# Side-chain swaps in a minibinder against a bacterial tRNA methyltransferase

The starting design is an 81-residue helical minibinder directed at bacterial tRNA (cytidine(34)-2'-O)-methyltransferase.

Target sequence: MHVVLVNPEIPQNTGSIARTCAATRTSLHLVGKVAFDISERAVRRAGLDYWPHVQLSTHKDWEGFTAAINPPRVWLFSKFGERLHYQAEFNEEDALVFGSETKGLGQEFLARFPKEQILRIPIVCAEVRSLNLSNAVSIAVYEARRQLKLDEERCEGATGESKETIR

Starting design: HLRARVEAIRRQVEEWEGGPIEDWDEVNRAYVEASAVELDILIRADEGEGDPEELAILEEEIRELIRALERLRQLHDPDYY

The predicted pose of the binder on its target:
Amino acid sequence: MHVVLVNPEIPQNTGSIARTCAATRTSLHLVGKVAFDISERAVRRAGLDYWPHVQLSTHKDWEGFTAAINPPRVWLFSKFGERLHYQAEFNEEDALVFGSETKGLGQEFLARFPKEQILRIPIVCAEVRSLNLSNAVSIAVYEARRQLKLDEERCEGATGESKETIR
Amino acid sequence: HLRARVEAIRRQVEEWEGGPIEDWDEVNRAYVEASAVELDILIRADEGEGDPEELAILEEEIRELIRALERLRQLHDPDYY
Repeated sequence: MHVVLVNPEIPQNTGSIARTCAATRTSLHLVGKVAFDISERAVRRAGLDYWPHVQLSTHKDWEGFTAAINPPRVWLFSKFGERLHYQAEFNEEDALVFGSETKGLGQEFLARFPKEQILRIPIVCAEVRSLNLSNAVSIAVYEARRQLKLDEERCEGATGESKETIR
Repeated sequence: HLRARVEAIRRQVEEWEGGPIEDWDEVNRAYVEASAVELDILIRADEGEGDPEELAILEEEIRELIRALERLRQLHDPDYY
């Protein structure tokens, strides 16, 4: 599973997302312009010691990401999504794509994808217009894990077979 | 230096809380700047630079301003992620 942040702007959110990705063995990709210093020192100051444990990649742009990873499916999270996030059928190598904290993915970028690949996390309270980026990522990652049964405990001993269990 | 950045953000937040907001890009820029200020405060505190009591006060103040900016951003219907 891949989590993709396009033009992330707030290090505290990216650090929180990195923690979730480390905990779930999910690859984290930063695409485009990263508005903050991703050096180890700056990441540690954002209150997150999990950065060394995350499978992190950076890519100059979206085309660089797709050339390097080429995920079988791409799911874009946006308030404009007509499908709810739980209506998608996720696979292990899919990419879950999120935009910046201040501009999202943008309509021009979203227009490049089939509407069926654009997902929305429902917010039922009219006074709440958006979720924190790290919360949105966690909701999406754990719905995908639920569908794929990746959190189910295995009774296998020290076999070393890790693909059937994510810890 | 850090105090001046915190005070500039505070003045912006007070103005926006007091009236209608027309420039939401400016609110978003302040939100990103406030997050950068918080990180800079934490880095200086960890490296033992400056007055620890002053840094603790600034840290509390900037966190309050970040929460205020989050509330202000809820008044807008933007196309975030």

The binder's second helix lies along target residues Glu9 to Gln12 and Thr102, and forms salt bridges with target Arg41, Arg45 and Lys103. The end of its third helix and its C-terminal tail reach the target loops around Lys79, Glu101 and Arg129, with the last residue resting on target Ala136.

All structures and outcomes here come from computer prediction, with no laboratory measurement. Each trial is compared with the template, the best design so far.

## Ala30→Val

Ala30→Val leaves the ranking essentially unchanged. Neither side chain at this second-helix position keeps in contact with the target, so the added bulk has nothing to engage, although binder Leu42 now meets target Arg45.

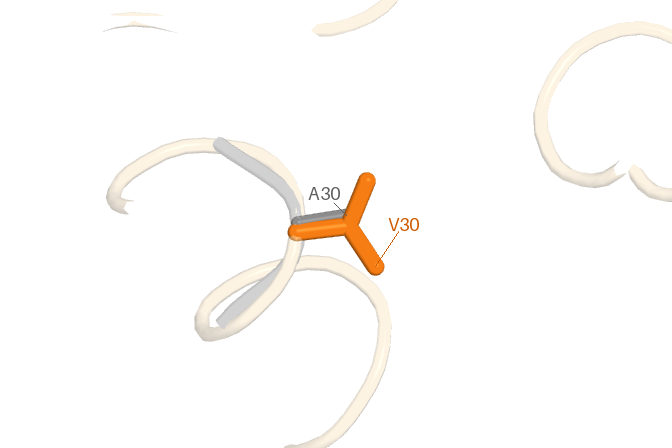
Ala30→Val, with no target residue near enough to draw; close-ups show the old side chain in gray, the new in orange and target residues in blue. Each close-up shows one of several predicted models, with close polar atoms joined by dashes; the text follows the consensus of the predictions, so the two can differ.

## Gln74→Gly

The calculation is indifferent to Gln74→Gly, in the third helix. Glutamine lies against target Val128 and hydrogen-bonds to the backbone of target Arg129. Glycine bonds to Arg129 through its own backbone, which may make the side chain dispensable.

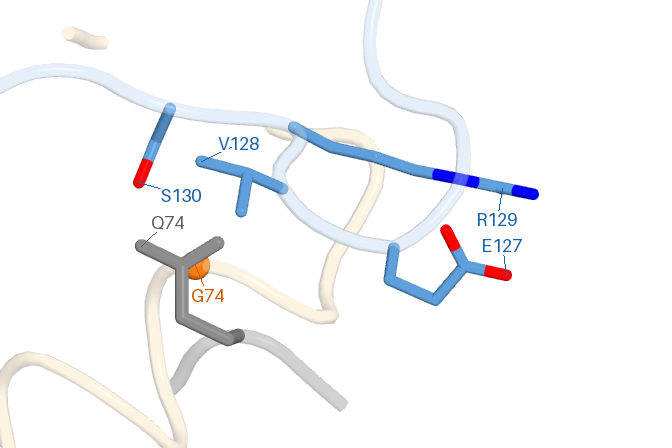
Gln74→Gly beside target Glu127, Val128, Arg129 and Ser130.

## Ile43→Gln

Ile43→Gln ranks level with the template. The polar replacement gives up this second-helix position's packing against target Arg45, and binder Glu47 loses its salt bridge to target Arg41. Neither contact seems essential.

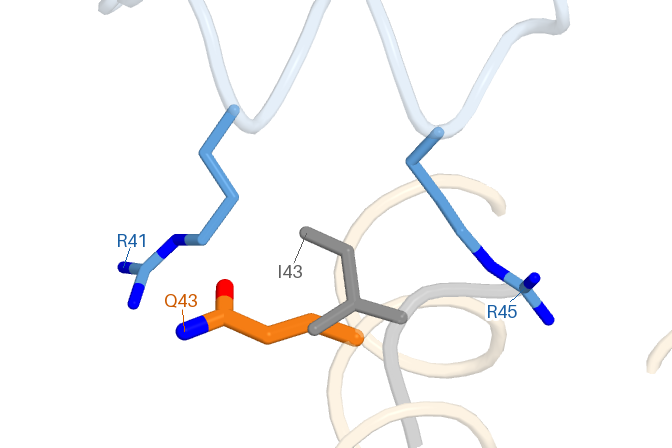
Ile43→Gln near target Arg41 and Arg45.

## Tyr31→Phe + Asp46→Tyr

Tyr31→Phe + Asp46→Tyr is far inferior by the score. In the template's second helix, Tyr31 covers target Ile10 and Asp46 pairs with target Arg45. The swaps remove a hydroxyl and a complementary charge, but the variant cannot be placed reliably, and either could be responsible.

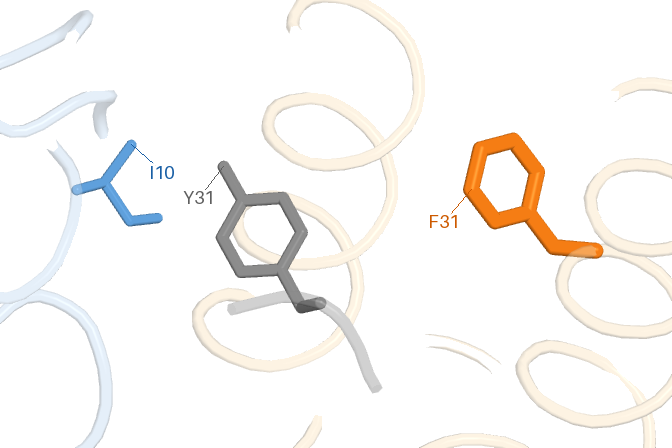
Tyr31→Phe beside target Ile10, with the variant laid onto the template's pose.

## Asp79→Glu

Asp79→Glu makes no appreciable difference to predicted binding. Both acids rest against target Phe80, so this tail position appears to accept a longer side chain of the same charge.

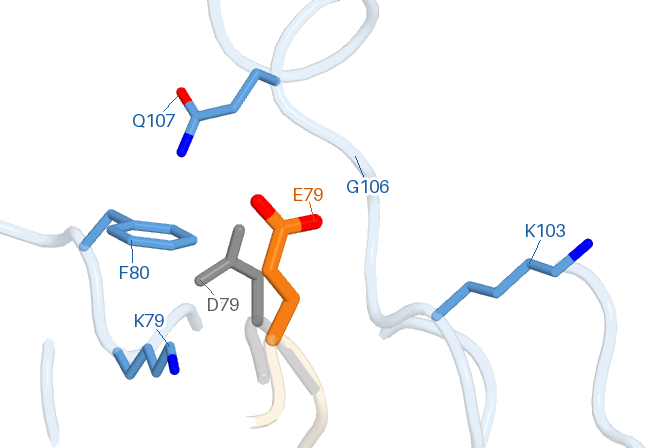
Asp79→Glu among target Lys79, Phe80, Lys103 and Gln107.

## Arg73→Ala

Arg73→Ala is predicted to diminish binding sharply. Arginine reaches from the third helix to hydrogen-bond with the backbone of target Glu101, which alanine's methyl group cannot do. No dependable pose remains, suggesting that this long hydrogen-bond donor anchors the binder.

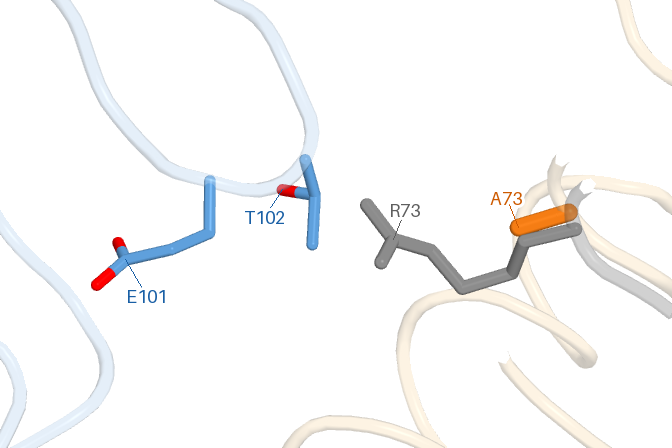
Arg73→Ala near target Glu101 and Thr102.

## Glu38→Lys

The calculation disfavors Glu38→Lys, in the second helix. Glutamate hydrogen-bonds to target Gln12, whereas lysine only grazes it. Replacing an acceptor with a positively charged donor probably spoils the match, despite added packing elsewhere.

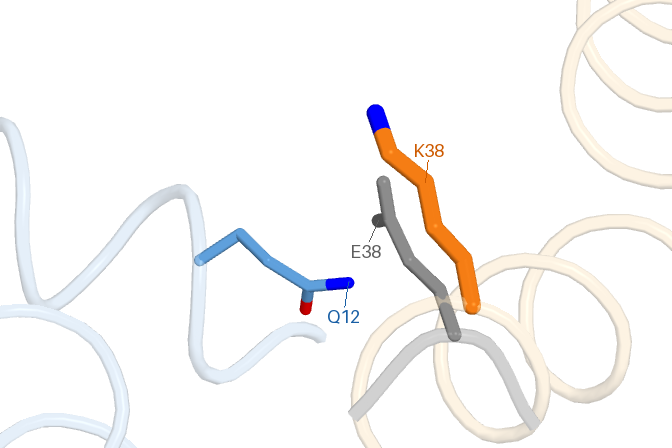
Glu38→Lys beside target Gln12.

## Ile43→Leu

Ile43→Leu is neutral by the score. Both isomers lie against target Arg45, and together with the glutamine result this points to a permissive position.

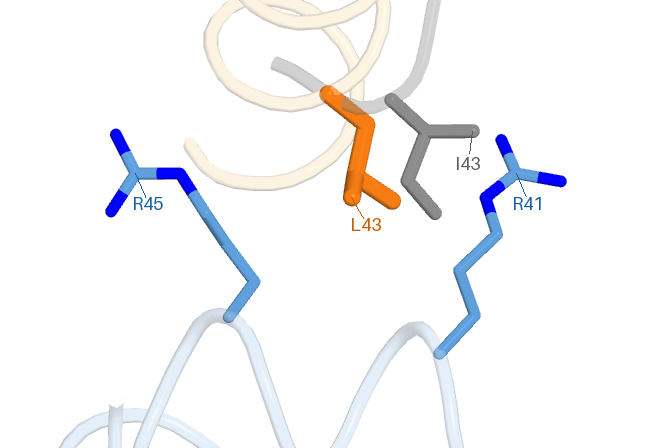
Ile43→Leu near target Arg41 and Arg45.

## Leu39→Tyr

Leu39→Tyr ranks about the same as the template. Leucine, midway along the second helix, sits against target Pro11, Arg45 and Ala46. Tyrosine keeps Pro11 and Ala46, reaches target Phe36 and Asp37, and hydrogen-bonds to the latter's backbone. Binder Ser35 loses its backbone hydrogen bond to target Gln12, so gains and losses may cancel.

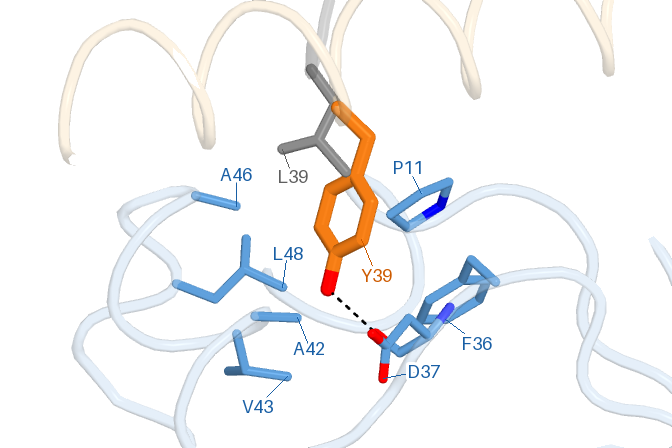
Leu39→Tyr among target Pro11, Phe36, Asp37 and Ala46.

## Val32→Tyr + Asp77→Phe

With Val32→Tyr + Asp77→Phe, the design is expected to be a much weaker binder. Second-helix Val32 touches target Glu9, and tail residue Asp77 forms a salt bridge with target Lys79. The two rings could crowd the interface, and one displaces a charge, but no trustworthy pose emerges and their effects cannot be separated.

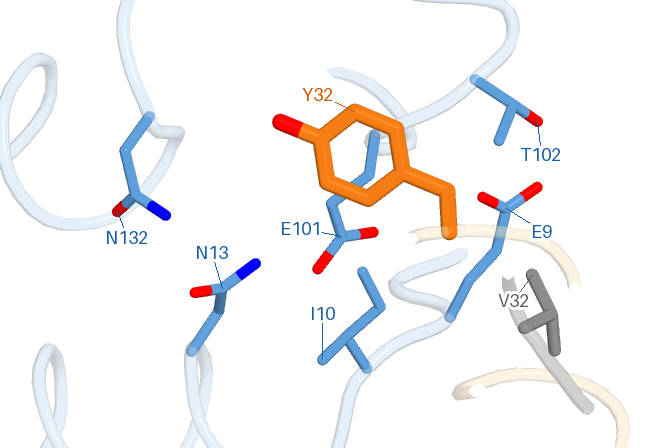
Val32→Tyr near target Glu9, Ile10, Glu101 and Thr102.

## Asp46→Trp + Tyr81→Ile

Asp46→Trp + Tyr81→Ile ranks lower. Tryptophan forfeits the salt bridge to target Arg45 and merely brushes that residue and target Arg44. At the binder's C-terminus, isoleucine keeps tyrosine's contact with target Ala136, adds target Phe77 and Phe98, and makes a backbone hydrogen bond with target Leu131. The lost charge pair may outweigh these gains, though neither swap is tested alone.

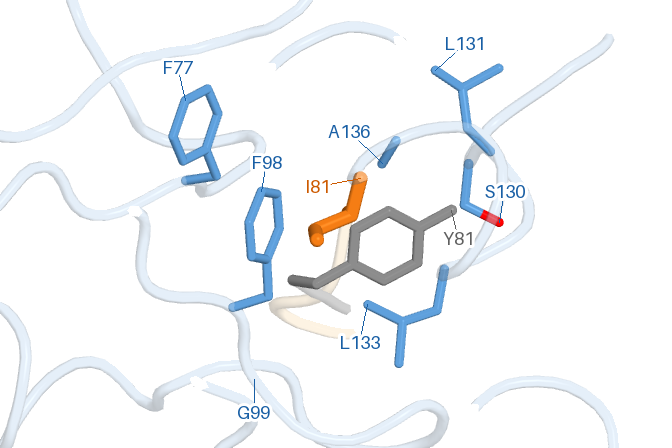
Tyr81→Ile among target Phe77, Phe98, Leu131 and Ala136.

## Ser35→His + Ile43→Val

Ser35→His + Ile43→Val, both in the second helix, is superior by the score. Histidine retains serine's contact with target Ile10 and its backbone hydrogen bond to target Gln12, and now also packs against Gln12. Valine touches target Arg41 as well as Arg45. Fuller surface coverage may explain the gain, but the credit belongs to the pair, which enters the template.

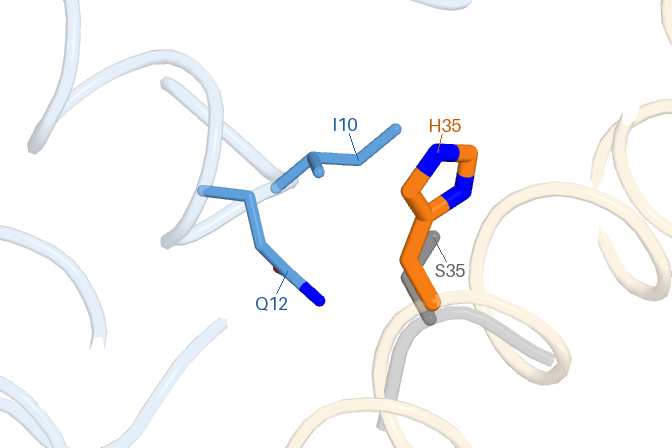
Ser35→His beside target Ile10 and Gln12.

## Pro78→Gly

Pro78→Gly is predicted to boost binding. Proline's backbone hydrogen-bonds to target Lys79, while glycine hardly contacts it. Further along the tail, binder Tyr81 leaves target Phe77, meets target Asn132 and forms a backbone hydrogen bond with target Glu101, a residue that binder Tyr80 stops packing against. Glycine's flexibility plausibly lets the tail settle better, and the swap is carried forward.

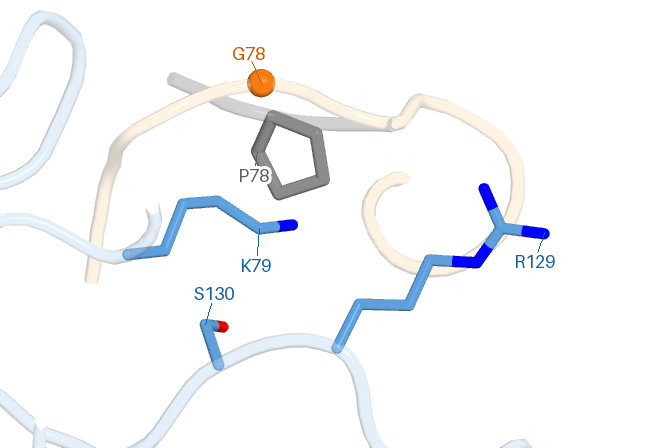
Pro78→Gly near target Lys79, Arg129 and Ser130.

## Leu39→Arg + Asp77→Leu

Leu39→Arg + Asp77→Leu ranks far lower. Leu39 now lies on target Pro11, Ala42 and Ala46, and arginine keeps only Pro11. Leucine at 77 trades the salt bridge with target Lys79 for contact with target Phe80. Binder His35 and Val43 also lose packing. A charge probably suits the nonpolar patch poorly, although either swap may contribute.

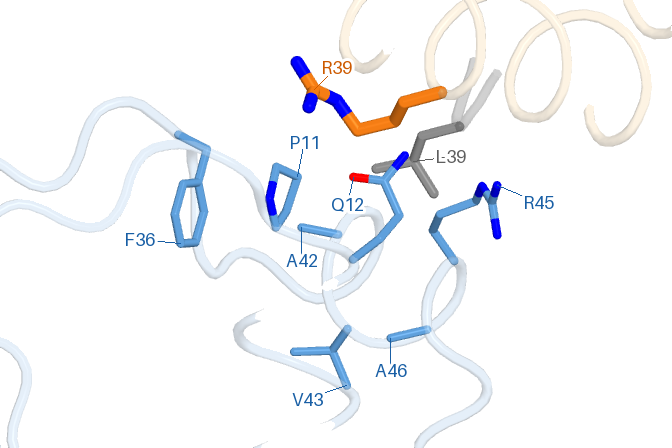
Leu39→Arg among target Pro11, Ala42, Arg45 and Ala46.

## Leu39→Thr

Leu39→Thr is expected to yield a weaker binder. Threonine keeps target Ala42 and hydrogen-bonds to target Gln12, but loses target Pro11 and Ala46. Since leucine and tyrosine both span those two residues, the site appears to need a large, mostly nonpolar side chain.

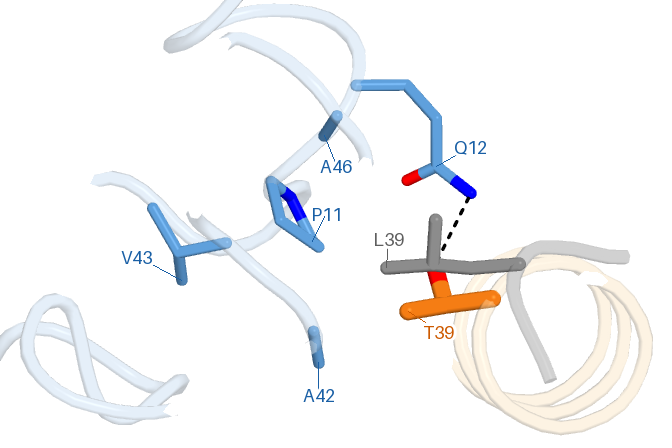
Leu39→Thr among target Pro11, Gln12, Ala42 and Ala46.

## Asp40→Leu + Asp79→His

Asp40→Leu + Asp79→His is inferior by the score. Second-helix Asp40 only skims target Ala42, and leucine makes no lasting contact. In this template, Asp79 nestles against target Ser78, Lys79 and Phe80 and hydrogen-bonds with Ser78 and the backbones of target Lys79 and Gly104. Histidine retains just a glancing contact with Lys79, and binder Tyr81 loses its bond to target Glu101. The disturbed tail is the likelier cause, though the pairing leaves this uncertain.

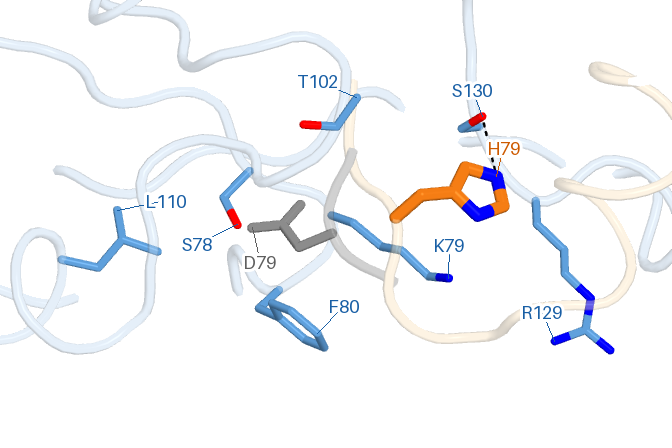
Asp79→His near target Ser78, Lys79 and Phe80.

## His76→Asp

The calculation favors His76→Asp, at the start of the tail. Both side chains make only marginal contact with target Arg129, so direct contacts do not explain the gain. Elsewhere, binder Asp25 regains its salt bridge with target Lys103, and binder Arg73 gains a backbone hydrogen bond to Arg129, while Gln74, Asp77 and Asp79 each lose a polar contact. The new acid may offset the like charges of the two arginines, which now lie close. This design becomes the template.

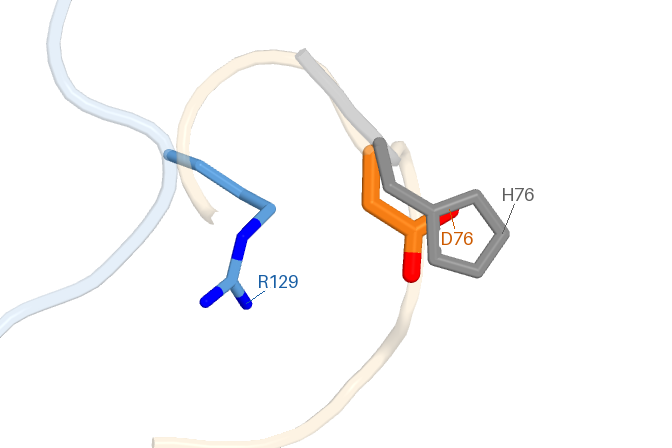
His76→Asp near target Arg129.

## Tyr81→His

The calculation strongly disfavors Tyr81→His. The terminal tyrosine packs against target Gly99, Leu133 and Ala136 and shares a backbone hydrogen bond with target Glu101. Histidine leaves this site and scarcely reaches target Phe80, while binder Val32, Leu39 and Val43 also lose contacts. The smaller, more polar ring seems unable to hold the tail in this hydrophobic recess.

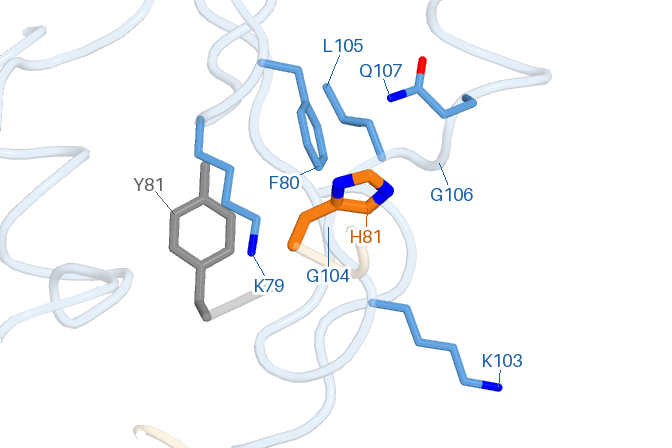
Tyr81→His near target Lys79, Phe80, Lys103 and Gly104, with the old binder laid onto the new pose.

## The final design

The best design carries Ser35→His + Ile43→Val + Pro78→Gly + His76→Asp. It ranks far higher than the starting design, and its interface is predicted with confidence.

Final sequence: HLRARVEAIRRQVEEWEGGPIEDWDEVNRAYVEAHAVELDILVRADEGEGDPEELAILEEEIRELIRALERLRQLDDGDYY

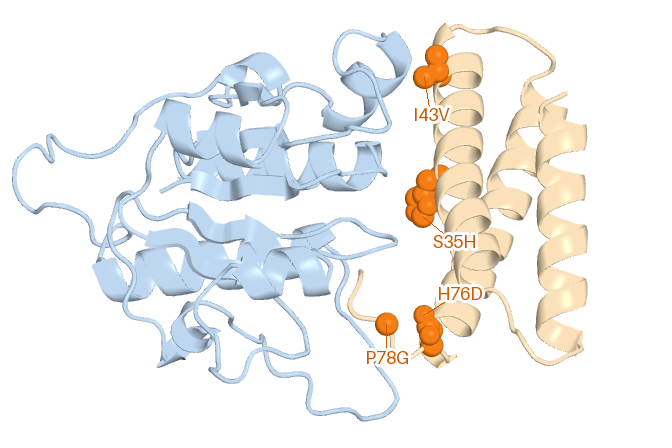
The final complex, with the target in pale blue, the binder in pale orange and side chains that differ from the start as orange spheres.

## What this target wants from a binder

Along the binder's second helix, the predictions favor a large, mostly nonpolar residue at 39 over target Pro11 and Ala46, and a hydrogen-bond acceptor such as Glu38 facing target Gln12. His35 and Val43 are favored as a pair. Tyr31 and Val32 cover target Ile10, and Asp46 complements target Arg45, though these three are varied only in double swaps.

At the C-terminal end, the predictions favor Arg73 for reaching the target Glu101 backbone, an acid at 76, a flexible glycine at 78, and Tyr81 against target Leu133 and Ala136. An acid at 79 suits the target loop around Lys79. Binder positions 30, 43 and 74 tolerate the single swaps tried.

The calculations argue against alanine at 73, lysine at 38, a small polar residue at 39 and histidine at 81. Replacing Asp46 or Asp77 with a bulky, hydrophobic residue is also risky, since every double swap that does so ranks lower.